The starting design was a 64-residue minibinder with two helices, and it had no pose against its target that could be trusted. That target was an RNA polymerase sigma-70 ECF-like HTH domain-containing protein from a Verrucomicrobiota bacterium, possibly just one domain of it. All structures and binding changes here were computed, not measured in a lab.

Target sequence: MINYAVARHRLKRGGSDPLRLTLEFYDSRKIDVTALDQALQALETLDARQARIVELRFFAGLTVEETAELLEISPATVKRDWTVAKIWLRRELSAN

Starting binder: MPSLEDVLRLNFELADIVAEAYRNMPPPERRRRRRPILRAIRAIRRIFRRLLRRAARAQRRRQR

Co-folded model of the target and the binder:
Amino acid sequence: MINYAVARHRLKRGGSDPLRLTLEFYDSRKIDVTALDQALQALETLDARQARIVELRFFAGLTVEETAELLEISPATVKRDWTVAKIWLRRELSAN
Amino acid sequence: MPSLEDVLRLNFELADIVAEAYRNMPPPERRRRRRPILRAIRAIRRIFRRLLRRAARAQRRRQR
Repeated sequence: MINYAVARHRLKRGGSDPLRLTLEFYDSRKIDVTALDQALQALETLDARQARIVELRFFAGLTVEETAELLEISPATVKRDWTVAKIWLRRELSAN
Repeated sequence: MPSLEDVLRLNFELADIVAEAYRNMPPPERRRRRRPILRAIRAIRRIFRRLLRRAARAQRRRQR
């Protein structure tokens, strides 16, 4: 879900407005943008590294390899943490 | 006052610019610039959180 939104945002800078398509996706799923931001803040208090990975992968659209390079950790660690963070965020956003 | 859509658009556009700049750096420069780039992305997130709170509060009042 979060990966899908990031991919759409990165994919269409030249054709359709990817931000508009991303916002329409969130609206149709009834995702509260404030709840997303609050969930990311909560994740930061729980695990700062996972929060950083989400920020880089989700908001900045960096690949696993780019994220690993930037944070000075292995790509395997990025993949694991990203998977755990996505599961946590999905659950946190569903509780609202 | 900016809408929630405007805030999201601004956040993604700024983060994308920084990410693209990082991606286009030669490898030695990318290594030297890792911390400034991370700091820039984190600064963009702080600004986004501020604007998001203001926009959400204003929108909530209008829905009353």

Each variant was made from the parent sequence, meaning the best design up to that point.

The first variant, E5I+R9W, replaced two charged residues in the binder's first helix with hydrophobic ones. Its predicted consequence for complex formation was a loss, so it was dropped. Neither version had a reliable pose, leaving no contacts to explain why.

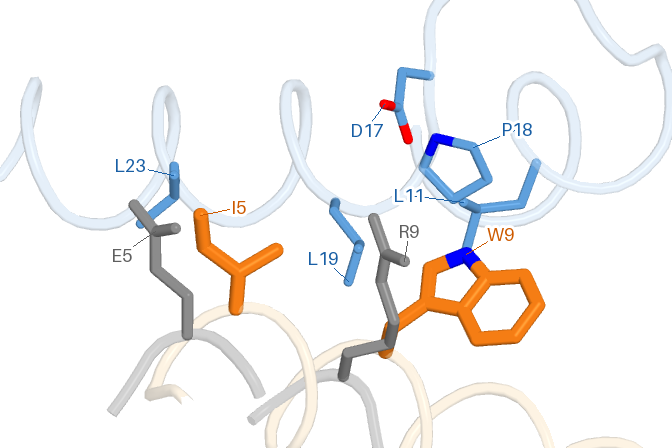
E5I+R9W near target L11, L19 and L23, with old side chains in gray, new ones in orange and target residues in blue. Here and below, any dashes link polar atoms that lie close in one sampled model; the text counts only contacts that most of the models share.

I41V+F48N+R49H shortened a hydrophobic side chain in the second helix, made an aromatic position polar and replaced an arginine. The model suggested lower affinity than before. The pose stayed uncertain, and the blame could not be divided among the swaps.

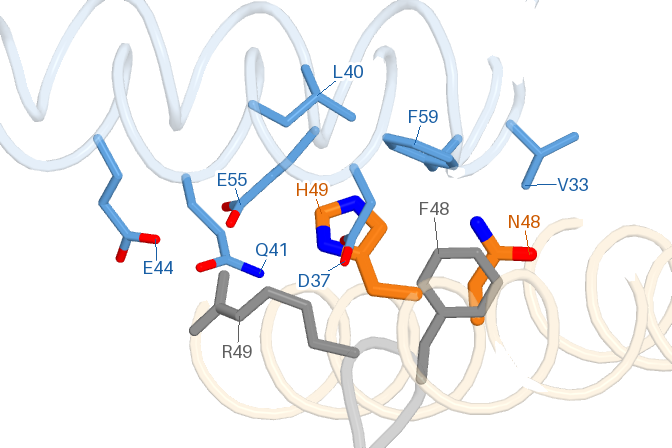
F48N and R49H near target V33, D37, Q41 and E44.

R9Y exchanged a positive charge in the first helix for an aromatic ring with a hydroxyl. The binder's predicted hold was about unchanged. It still had no clear placement, and the starting design remained the parent sequence.

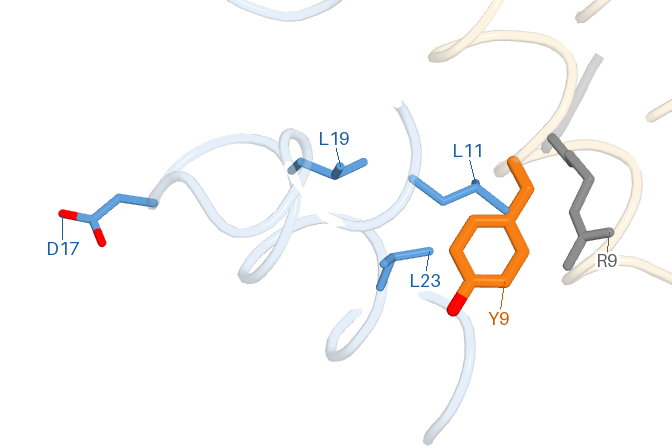
R9Y alongside target L11, D17, L19 and L23.

R34K, in the second helix, kept the positive charge but carried it on a smaller group. Predicted affinity fell. Lysine offers fewer hydrogen bonds than arginine, though without a dependable pose that explanation was only a guess.

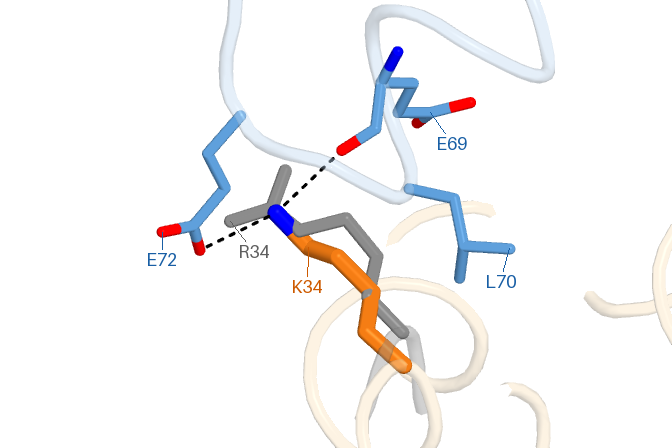
R34K with target E69, L70 and E72.

R42N put a shorter, neutral amide in place of another second-helix arginine. Interaction with the target was predicted to be disfavoured. Simply removing this charge did not help the starting design, for reasons the uncertain structure could not show.

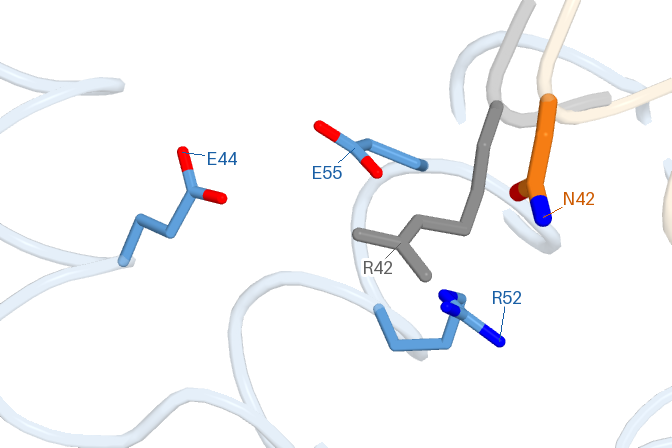
R42N near target E44, R52 and E55.

D16N+R34D neutralised an acid in the first helix and reversed a charge in the second. For complex formation, the computed result was a loss. There were no trustworthy contacts to separate the effects of the two swaps.

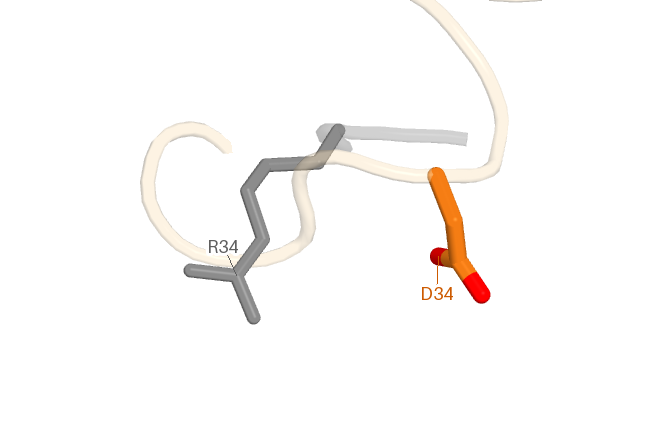
R34D, with the old binder laid onto the new pose and no target residue close enough to draw.

A19G+R34H placed glycine in the first helix and histidine in the second. The model put affinity below that of the parent sequence, again without a settled pose. Every variant replacing binder R34 had lost ground, hinting that arginine mattered there, although glycine could also have destabilised its helix.

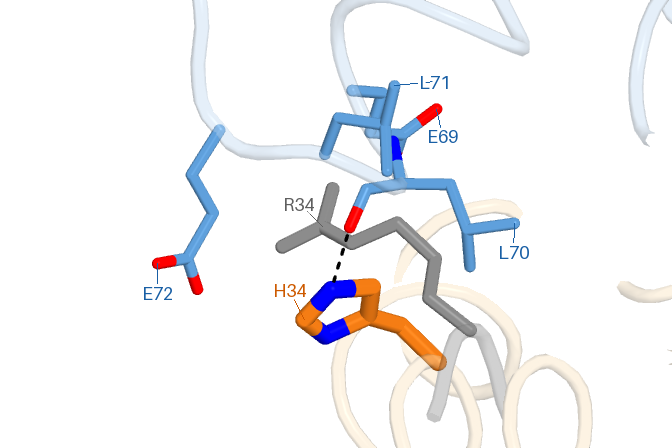
R34H beside target E69, L70, L71 and E72.

N11Q lengthened an amide side chain in the first helix by one carbon. The predicted hold tightened dramatically, and a well-defined pose emerged, with binder Q11 resting against target F59. Glutamine suits helices better than asparagine and reaches farther, so it may have both steadied the helix and met the aromatic ring more easily. This variant became the parent sequence.

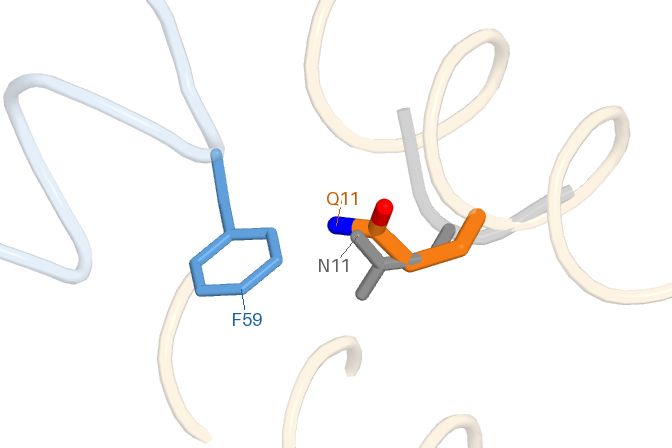
N11Q next to target F59.

E5F+I41F introduced a phenylalanine into each helix. Binder E5 had lain against target L23, and binder I41 against target L56 and A60. Predicted affinity rose, and both swaps were kept.

Binder F5 now met target S28, while binder F41 kept the old contacts and added target L62, plausibly covering that hydrophobic patch more fully. Neither swap could be credited alone. Elsewhere, binder A15 reached target F59 and binder Y22 reached target E66. Binder D16 lost its salt bridge to target R8, and binder A19 and R45 came away from target L62 and F59, respectively.

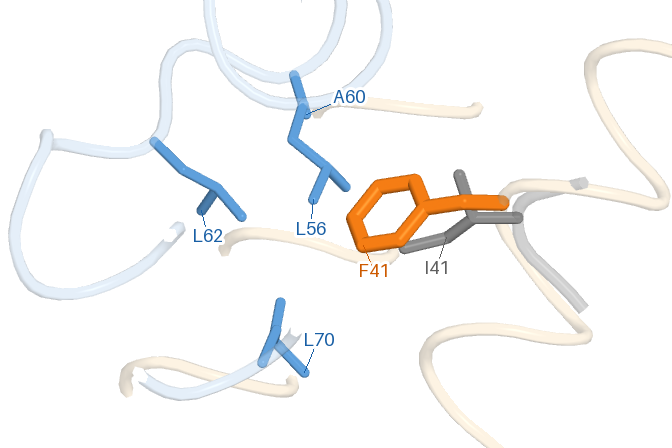
I41F among target L56, A60, L62 and L70.

F12K put a charge in the first helix where a ring had nestled against target F58 and F59. The interaction was predicted to be less favourable. Binder K12 touched target L19 instead, and binder A15, A19 and F48 lost their respective contacts with target F59, A60 and D37. A flexible, charged side chain was probably a poor partner for the target's aromatic pair, and the parent sequence kept F12.

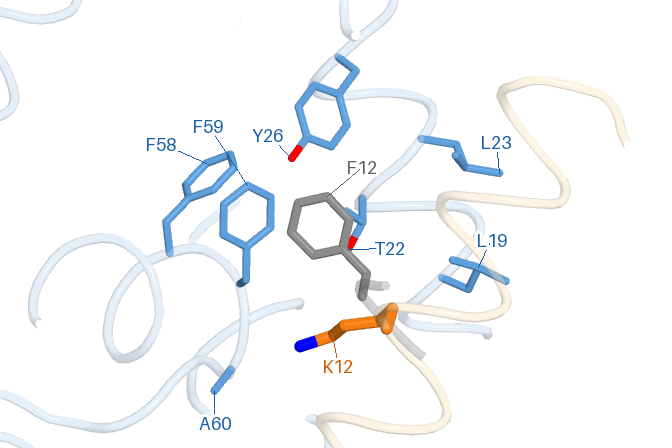
F12K with target L19, L23, F58 and F59.

I17Y enlarged a first-helix residue that had no consistent contact with the target. The predicted effect on complex formation was essentially nil, and the swap was not kept. Tyrosine found no steady partner either, suggesting that this position lay outside the working interface.

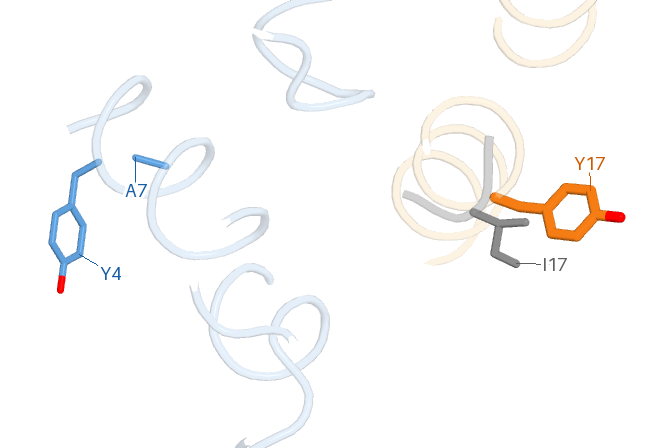
I17Y with target Y4 and A7.

L4P+R42D changed both helices. Binder L4 had touched target V33, while binder R42 had sat near another positive charge, target R52. The model suggested higher affinity, and the pair entered the parent sequence.

Binder P4 still touched target V33, near the start of the first helix, where proline is more easily tolerated. Binder D42 formed a salt bridge with target R52, though it also lay near the target's acidic E55. Turning repulsion into attraction was a plausible benefit, one that the earlier R42N could not offer, but the two swaps were not tested apart. Binder L8 and A19 also gained packing with target F59 and L62, respectively, and binder R49 paired with target E44, while binder Y22, F41 and R45 each lost some packing.

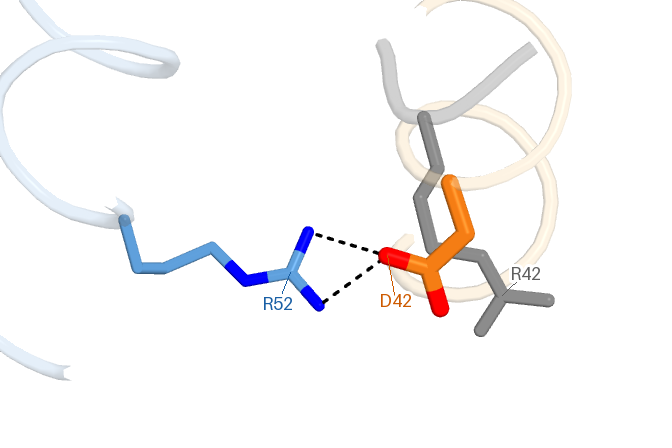
R42D beside target R52.

F12K+A15H+Y22F altered the length of the first helix's contact face. Binder F12 had leaned on target F58 and F59, with a backbone hydrogen bond to target R8. Binder A15 had fitted against target F59 and A60, and binder Y22 had hydrogen-bonded to target E69 and the backbone of target L70. The modelled hold loosened, and the variant was set aside.

The pose shifted. Binder K12 lay along target T22, F58 and F59, binder H15 added a hydrogen bond to target E55, and binder F22 rested on target E69 and L70. Meanwhile, binder F48 and R49 both lost target D37. The new contacts may have come at the second helix's expense, though F12K had already been harmful alone.

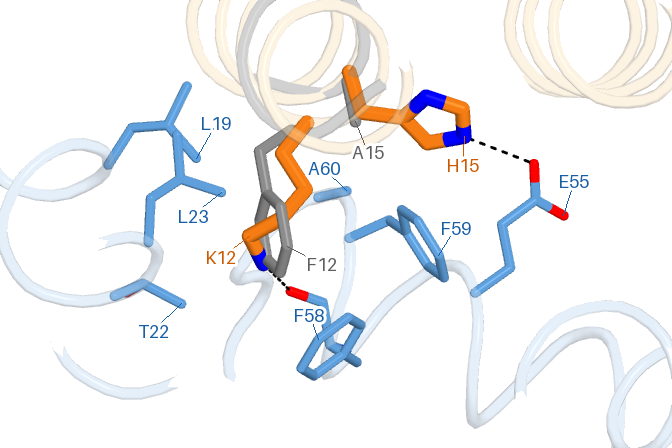
F12K and A15H near target T22, E55, F58 and F59, with the old binder laid onto the new pose.

R30Y replaced a second-helix arginine that had formed a salt bridge with target E69. Computed affinity dropped, so the arginine stayed. Tyrosine still touched target E69 but could not pair with its charge. Hydrogen bonds from binder Y22 to target E69 and from binder R34 to the target L70 backbone also disappeared. This acidic part of the target seemed to prefer a positive partner.

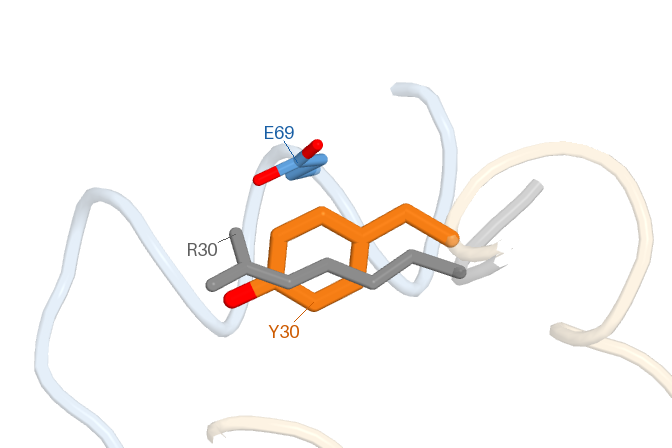
R30Y next to target E69.

M1P+D16G+Y22F changed the binder's N-terminal loop and first helix. Binder M1 had no steady partner, binder D16 only grazed target R8 and A60, and binder Y22 hydrogen-bonded to target E69 and the L70 backbone. Interaction was predicted to be favoured, and all three swaps were carried forward.

Binder P1 likewise made no lasting contact, and binder G16 just brushed target F59 and A60. Binder F22 lay against target E69 and L70 without the hydrogen bonds, and binder F12 gained target L23. Removing an acid beside a hydrophobic patch may have helped, but the contacts did not clearly explain the gain. Y22F had also appeared in a losing variant, so its own contribution remained unknown.

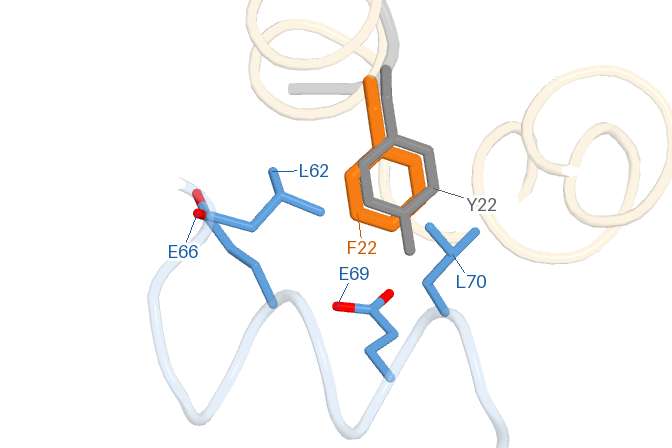
Y22F among target L62, E66, E69 and L70.

R9Y+D42E replaced binder R9, which had touched target L23, and lengthened the acid paired with target R52. The predicted consequence for the complex was a loss, and neither swap was kept. Binder Y9 met target L19 and L23, and binder F41 regained target L62. However, binder E42 lost the salt bridge and only skimmed target E55, while binder R49 lost its bridge to target D37. Since R9Y alone had been neutral, the longer acid was the likelier cause, although that earlier test lacked a reliable pose.

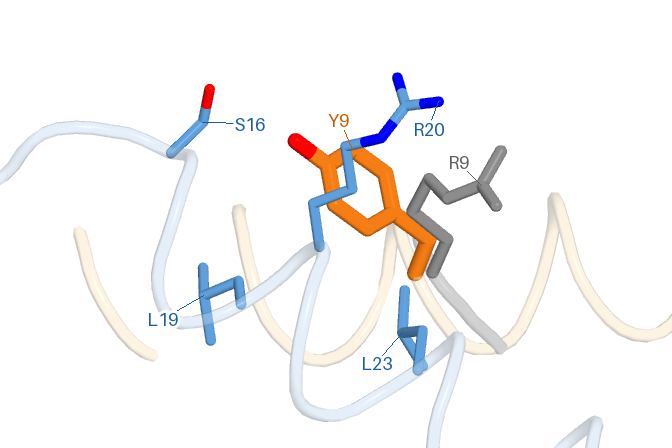
R9Y near target S16, L19, R20 and L23.

F5H+L8W changed neighbouring turns of the first helix, where binder F5 had touched target D27 and binder L8 had touched target V33 and F59. The model suggested weaker affinity, leaving the parent sequence in place. Binder H5 reached target Y4, Y26 and V33, hydrogen-bonding to Y26, and binder W8 added target L36 and F58. Binder R45 also gained contacts, but binder F12 lost target L23 and binder F48 lost target D37. The bulky tryptophan may have disturbed the fit elsewhere, though its effect was not isolated.

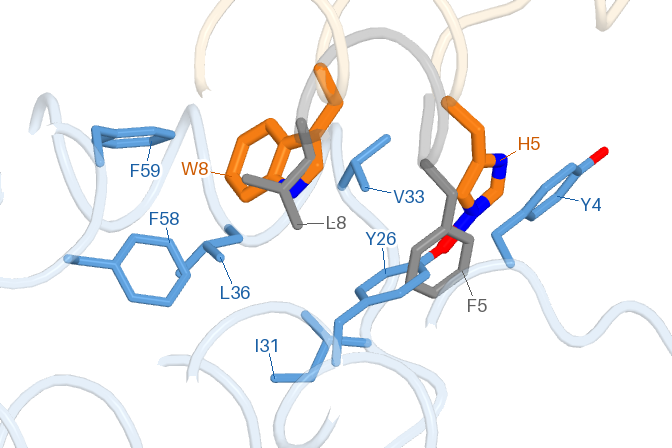
F5H+L8W with target Y4, Y26, V33, L36, F58 and F59.

The best design overall was therefore M1P+L4P+E5F+N11Q+D16G+Y22F+I41F+R42D. It had a confidently modelled interface and was predicted to bind far better than the start.

Final binder: PPSPFDVLRLQFELAGIVAEAFRNMPPPERRRRRRPILRAFDAIRRIFRRLLRRAARAQRRRQR

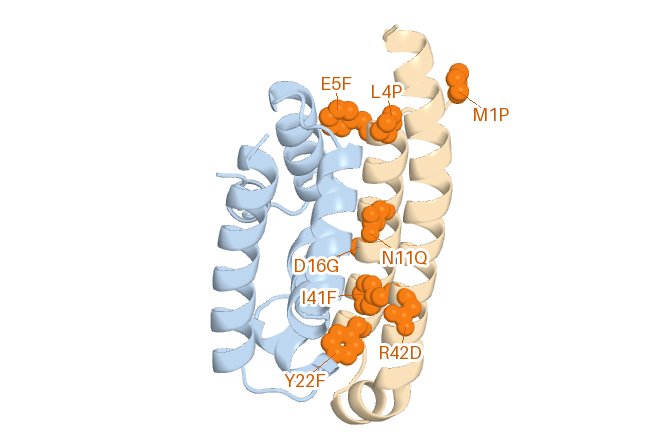
The whole final complex, with the target in pale blue, the binder in pale orange and side chains that differ from the start as orange spheres.

Taken together, the predictions favoured a binder that covered the target's hydrophobic patch of L56, F58, F59, A60 and L62. The clearest evidence supported glutamine at binder position 11 and phenylalanine at 12, both against target F59. Around them sat binder L8, small alanines at 15 and 19, and phenylalanine at 41, while binder F22, I37 and L38 covered target L70.

Beyond that patch, the predictions favoured matched charges. Binder R30 paired with target E69, binder R34 with target E72, and a short acid at binder position 42 with target R52. Further salt bridges joined binder R23 to target E66, binder R45 to target E55, and binder R49 to target D37 and E44.

The changes to avoid were lysine at binder position 12 and replacement of the arginines at 30 or 34. Tryptophan at 8 and glutamate at 42 also looked unfavourable, with less certainty because each came with another swap. Extra local contacts did not guarantee better predicted binding, particularly when the second helix lost contacts with target D37.